Scientist: What is the target, and where does the binder sit?

Colleague: It is a bacterial IS3 family insertion element protein, possibly one domain of it. A 63-residue minibinder lays two helices across a site made of target helices and loops. Every structure and change in binding here is computed rather than measured.

Scientist: The target sequence is: MQVGRDRLFSILRERRLLVARKRAYHKTTDSHHRFRRHPNLLKPGPDQVVPSGPEQVWVADITYLPTQEGVAYLSLVTDAYSRKIVGYHVHESLHTESVAQALRRAVRQRQTVQPLIHHSDRGSQYCSGLYQALHAKHDIRCSMTDGYDCYQNALAERVNGILKTELLLQRPQDLAQAKKMVSESVAIYNRERPHLSLRYQTPDAMHRAFG

The starting binder, our first template, is: SELELAMYRYAARIVRREFDHHLGDEAPSMSSEEIEEDYAILIRFLYPDFSEDDVEAVLEILR

This is the structural model for those sequences.
């Protein structure tokens, strides 16, 4: 079977052009609501919380994941120490119930009972009673970016960028394919993606060293 | 270096996945030379800033 080089290049170029290289600009959306402000525990300064091991600080974000047939979203929960994605959910709805599934999955994988901080922007989903009840149930302390400035969640945005530019290289056809692609991409990211900030270790290796 | 090797292993994993996705059904009928040639095409496409030494390092892992 012969596949000409020009044809292979054309197929690859076309597919790469169809997958938009989304920067992590997906707005974490409705920051103009009336919910009470939670402090930013990760703010640089003398009171900054800096994790010394896994399961001390998680960062969360919601990112846009377009499909050929419509729109999907990816909710991620990432461990700030190990860079491991500890929970994720691919969904079509921005309702809090869908977003909360990522946190439920992260909590299910949790191996310690030590104090844990969840950090996000001030999106209405994260501020909602449903989401905050999940924090209360699991003794998770809430941290959020300052005021309306959602750009202070840089680690979550970096993880989104890595997934989209290095792993999610093709536009999924539909939600089912998006779920399969994300599942595979998260597994590769956790097991095999080296991080300079982790002295070239992978997220899984760094997460296990303390777990 | 440790960074270069880690980077090449990660690149090899991505290249293998893309090869399996695009050519997996055809791979049993392909010669090893054809497979390696297509790996090289994928490496250069996915990592346009890689030198030919980088490409060869990734190919060595894929073998």

Would you expect p.Phe45Trp's smaller aromatic counterpart, p.Phe45Tyr, to help this binder engage the target?

Colleague: No, predicted engagement seems unaffected by p.Phe45Tyr. Phe45, in binder helix 2, rests against target Leu12, Arg13 and Arg16. Tyrosine gives up the Arg13 contact but hydrogen bonds to the Leu12 backbone, apparently an even trade. The template stays.

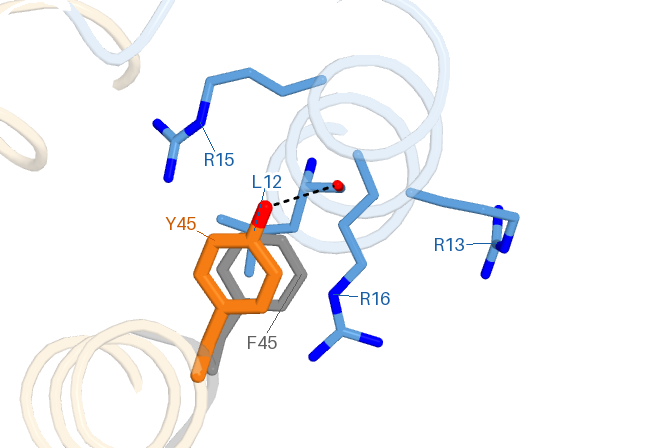
The p.Phe45Tyr site, with the old side chain gray, the new one orange, and target Leu12, Arg13, Arg15 and Arg16 blue. Only one of the repeated predictions is pictured each time, with dashes for its possible hydrogen bonds; the discussion ignores those that don't recur across predictions.

Scientist: Does p.Ile41Glu reduce the binder's affinity?

Colleague: No, predicted affinity stays about the same, so the template stands. Both side chains touch target Phe9 from helix 2. Glutamate adds a salt bridge to target Arg5, but binder Glu37 loses its own, so the gain may simply cancel out.

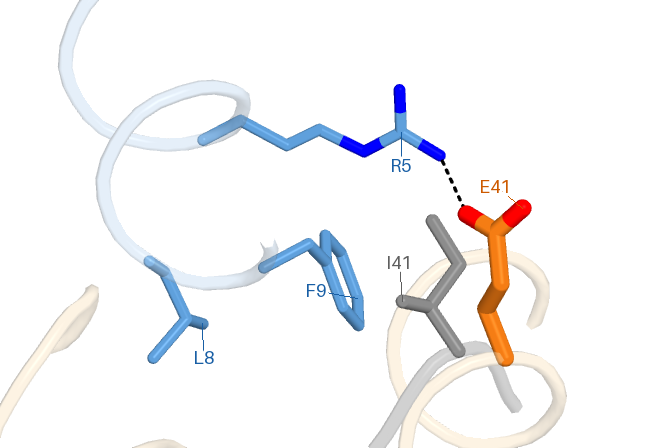
The p.Ile41Glu site with target Arg5, Leu8 and Phe9.

Scientist: Does p.His22Tyr tend to improve or spoil binding?

Colleague: It seems to do neither in the predictions. His22, in helix 1, hydrogen bonds to target Gln170. Tyrosine instead bonds to target Arg15 and lies against target Leu8 and Ile11, which plausibly compensates. Histidine stays.

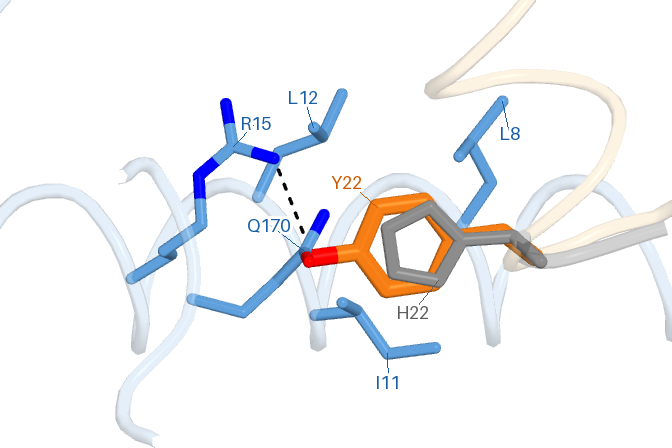
The p.His22Tyr site with target Leu8, Ile11, Arg15 and Gln170.

Scientist: Is p.Arg17Pro + p.Glu34Trp + p.Glu37Asp a stronger binder than the template?

Colleague: No, it is predicted to be far weaker. In the template, Arg17 in helix 1 hydrogen bonds to target Ser185 and the Leu167 backbone. In helix 2, Glu37 pairs with target Arg5, while Glu34 has no steady partner. The variant cannot be placed reliably. Proline probably disrupts helix 1, but the mutations' effects cannot be separated here.

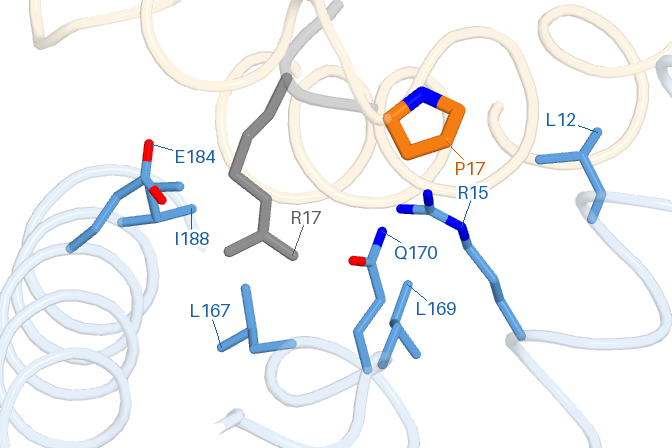
The p.Arg17Pro site, overlaid on the template's pose, with target Leu167, Glu184 and Ile188.

Scientist: Is p.Tyr10Met + p.Arg13Glu + p.Arg17Lys an improvement or a regression?

Colleague: A large predicted regression, with no dependable binding arrangement. All three lie in helix 1, where Tyr10 hydrogen bonds to target Glu166 and binder Arg13 forms a salt bridge with target Glu192. Methionine lacks the hydroxyl, glutamate could repel Glu192, and lysine may not reproduce Arg17's hydrogen bonds. Any of these could contribute.

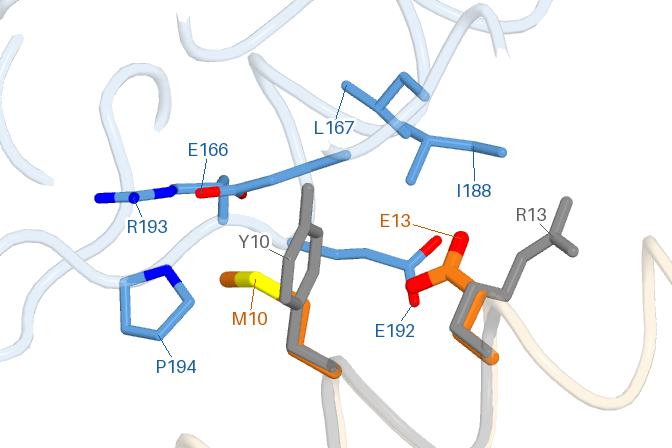
The p.Tyr10Met + p.Arg13Glu sites, overlaid on the template's pose, with target Glu166, Ile188 and Glu192.

Scientist: Would you expect p.Tyr10Gln alone to help engagement?

Colleague: No, it is expected to hinder engagement severely. Besides bonding to target Glu166, Tyr10 sits against target Glu192, Arg193 and Pro194. With glutamine, the binder's position becomes uncertain. Since glutamine can also hydrogen bond, the ring's reach and broad surface probably matter.

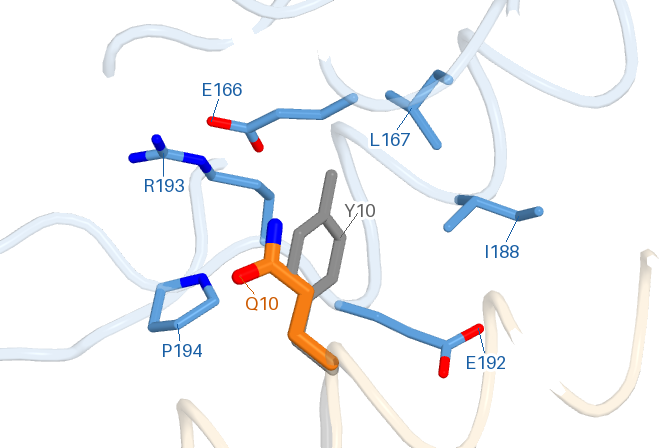
The p.Tyr10Gln site, overlaid on the template's pose, with target Glu166, Glu192, Arg193 and Pro194.

Scientist: Does p.His22Asp reduce affinity?

Colleague: Yes, it sharply reduces predicted affinity. Histidine's bond to target Gln170 has no identifiable replacement, because no trustworthy complex emerges. As tyrosine is tolerated here, a short, charged side chain may be a poor match for nearby target Ile11 and Leu12.

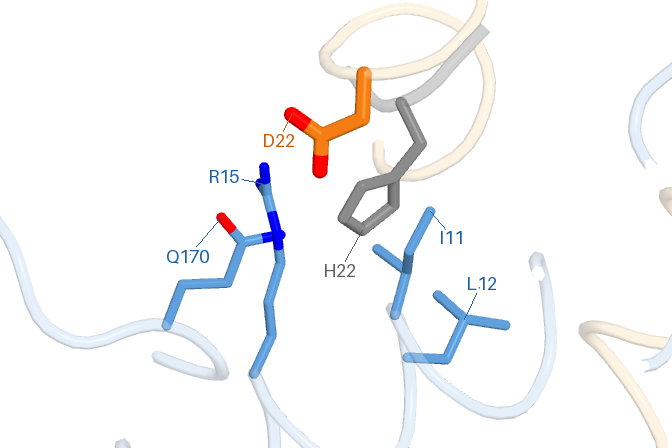
The p.His22Asp site, overlaid on the template's pose, with target Ile11, Leu12, Arg15 and Gln170.

Scientist: Does p.Glu18His + p.Ile41Glu + p.Leu46Ile tend to improve or spoil binding?

Colleague: It tends to improve predicted binding, and this variant becomes the template. In helix 1, Glu18 hydrogen bonds to target Gln170, whereas His18 bonds to the target's Glu166 backbone and touches Leu167 as well as Leu169. In helix 2, Leu46 only grazes the target, but Ile46 settles against its Glu166 and Leu169. Glu41 still touches target Phe9. That mutation is neutral alone, which points toward the other two, though neither is isolated.

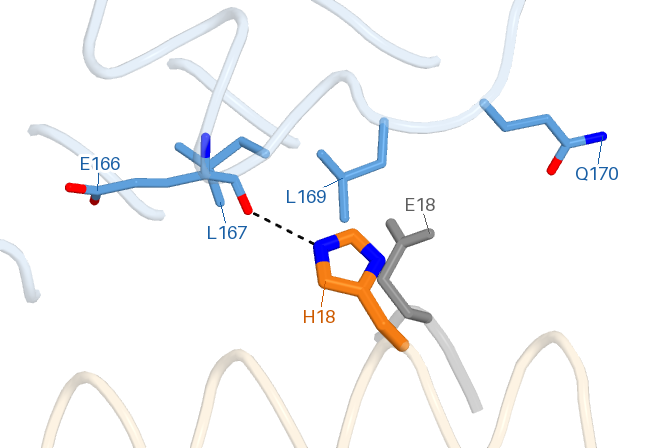
The p.Glu18His site with target Glu166, Leu167, Leu169 and Gln170.

Scientist: Is the p.Leu3Met variant a stronger binder than this template?

Colleague: No, it is predicted to be equivalent. Leu3, near the start of helix 1, leans on target Tyr200. Methionine, similarly nonpolar, keeps that contact and also reaches target Arg199, without evident benefit. Leucine stays.

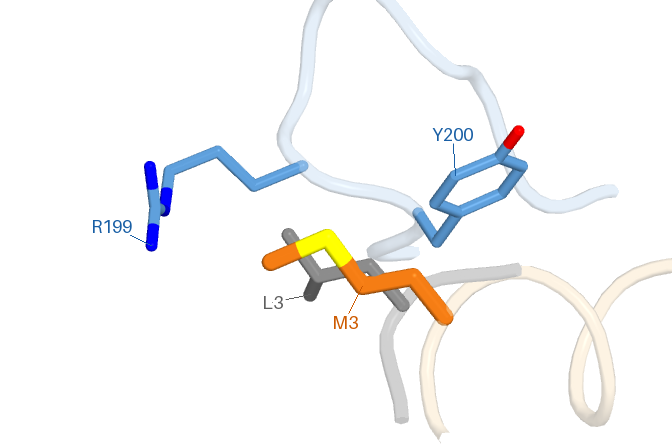
The p.Leu3Met site with target Arg199 and Tyr200.

Scientist: In terms of binding, is p.Leu3Lys an improvement or a regression?

Colleague: A large regression, as modelled. Lysine still touches target Tyr200, but the binder shifts. Its His18 hydrogen bond moves from the backbone of target Glu166 to that of Thr165, and its Arg17 leaves target Ile188. A positive charge near target Arg199 may drive the displacement.

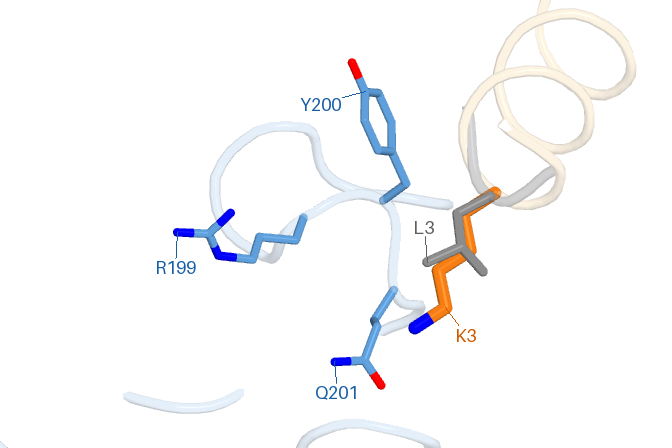
The p.Leu3Lys site, with the template overlaid on the new pose, beside target Arg199, Tyr200 and Gln201.

Scientist: Would you expect p.Glu41Leu to help engagement?

Colleague: Yes, it is predicted to help, and it joins the template. Glu41 touches target Phe9, while leucine meets target Leu8, and binder Arg17 bonds to the target's Leu167 backbone. Since isoleucine and glutamate perform alike in the starting design, leucine's shape may matter more than nonpolar character alone.

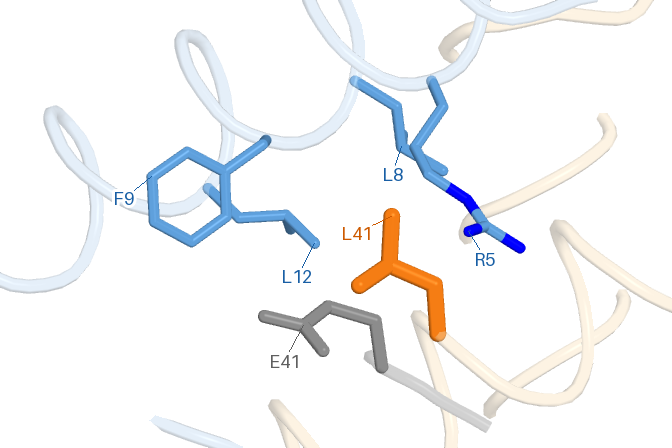
The p.Glu41Leu site with target Arg5, Leu8, Phe9 and Leu12.

Scientist: Does p.Leu23Tyr + p.Phe45Trp + p.Tyr47Arg reduce affinity?

Colleague: Yes, computed affinity falls steeply. Position 23 in helix 1 trades target Leu8 for Gly4, while Trp45 keeps phenylalanine's contacts with target Leu12 and Arg16. In the binder's loop, Tyr47 rests on target Glu166, but Arg47 lands near target Arg193. Repulsion between those positive charges is plausible, though either larger ring could also contribute.

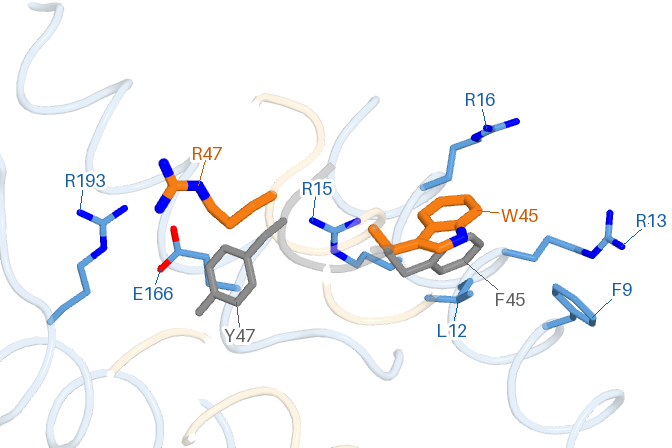
The p.Phe45Trp + p.Tyr47Arg sites with target Leu12, Arg16, Glu166 and Arg193.

Scientist: Does p.His18Asn tend to improve or spoil binding?

Colleague: It tends to spoil predicted binding. Asparagine keeps both the bond to the target's Glu166 backbone and the contact with its Leu169. However, binder Arg17, His21 and His22 all lose contacts with Leu169, suggesting that the histidine ring helps position its neighbours.

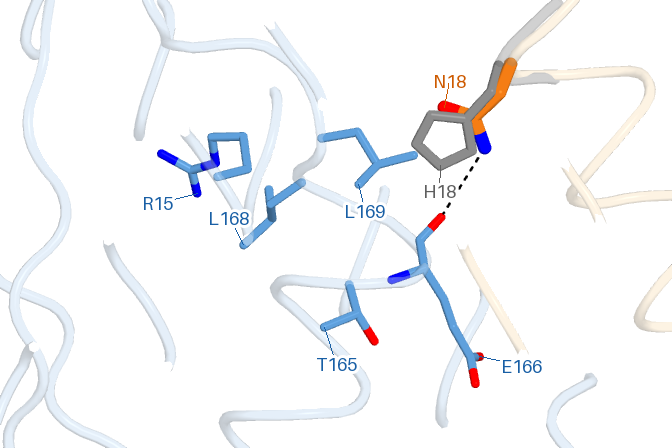
The p.His18Asn site with target Thr165, Glu166 and Leu169.

Scientist: Is the p.Leu3Phe variant a stronger binder than the template?

Colleague: No, it is modelled as weaker. The ring extends beyond target Tyr200 to Pro194, His195 and Leu196. Yet binder Met7, Ile14 and Arg17 lose contact with target Tyr200, Glu166 and Leu169, respectively. Bulk at this end may unsettle the rest of helix 1.

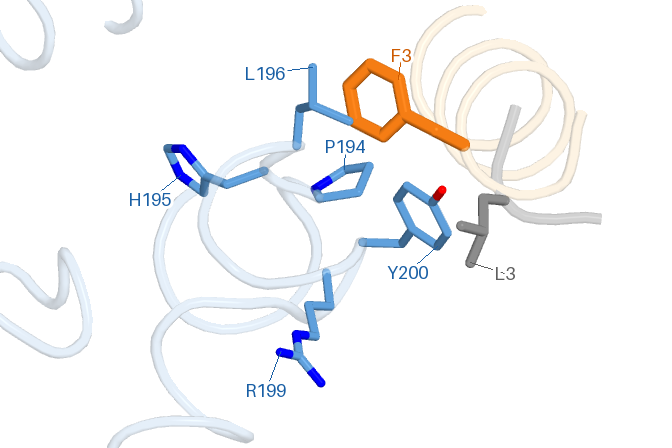
The p.Leu3Phe site with target Pro194, His195, Leu196 and Tyr200.

Scientist: Is p.Glu37Asp an improvement or a regression?

Colleague: Neither; its predicted binding is on par, and the template is unchanged. The shorter acid preserves the salt bridge from helix 2 to target Arg5, so side chain length seems to matter little here.

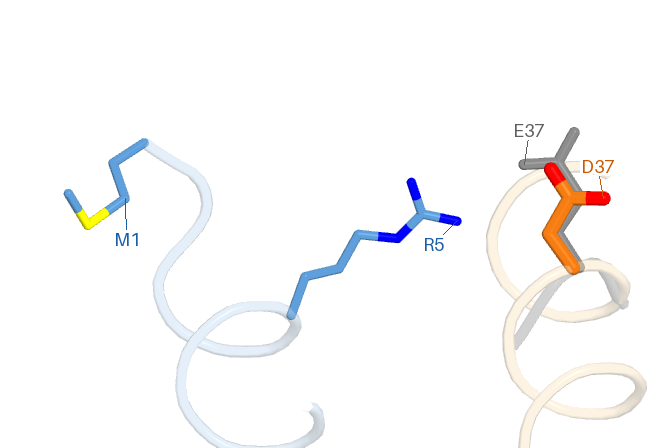
The p.Glu37Asp site with target Met1 and Arg5.

Scientist: Would you expect p.Leu3Gly to help engagement?

Colleague: Yes, it is expected to help, and it is carried forward. Glycine gives up most of leucine's contact with target Tyr200. Elsewhere, the backbone of binder His22 gains a hydrogen bond to target Arg7, and binder Leu41 reaches target Phe9. Removing the side chain may let the binder settle better, but the local contacts do not explain the gain.

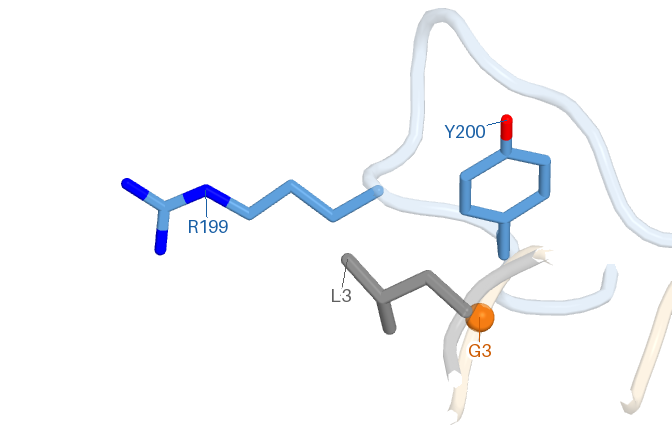
The p.Leu3Gly site with target Arg199 and Tyr200.

Scientist: Which design is best overall?

Colleague: The one carrying p.Leu3Gly + p.Glu18His + p.Ile41Leu + p.Leu46Ile. It has a confidently modelled interface and is predicted to bind far better than the start.

Its sequence is: SEGELAMYRYAARIVRRHFDHHLGDEAPSMSSEEIEEDYALLIRFIYPDFSEDDVEAVLEILR

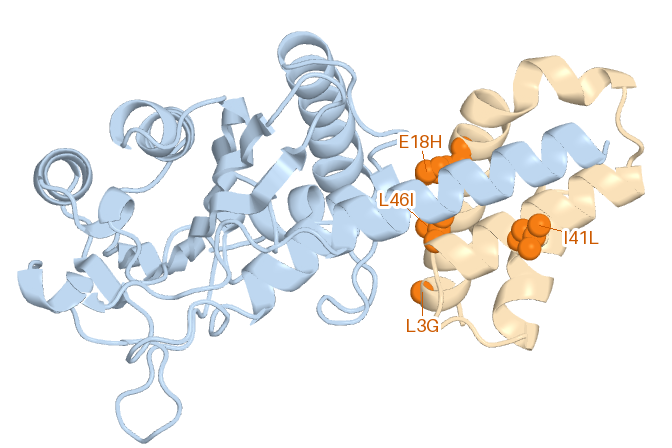
The final complex, with the target pale blue, the binder pale orange and side chains that differ from the start as orange spheres.

Scientist: What does this target want from a binder?

Colleague: On helix 1, the predictions favor tyrosine at 10 and histidine at 18, both bonding to target Glu166, and a ring at 22. Binder Arg13 and Arg17 pair with target Glu192 and Glu184, though neither is mutated alone. At position 3, glycine fares best among the residues tried.

On helix 2, they favor leucine at 41 against target Leu8 and Phe9, and accept either acid at 37 and phenylalanine or tyrosine at 45. Isoleucine at 46 is supported only as part of a combination.

They disfavor lysine or phenylalanine at 3, glutamine at 10, asparagine at 18 and aspartate at 22. On the less direct evidence of combined mutations, they also argue against proline within helix 1 and like charges facing target Glu192 or Arg193.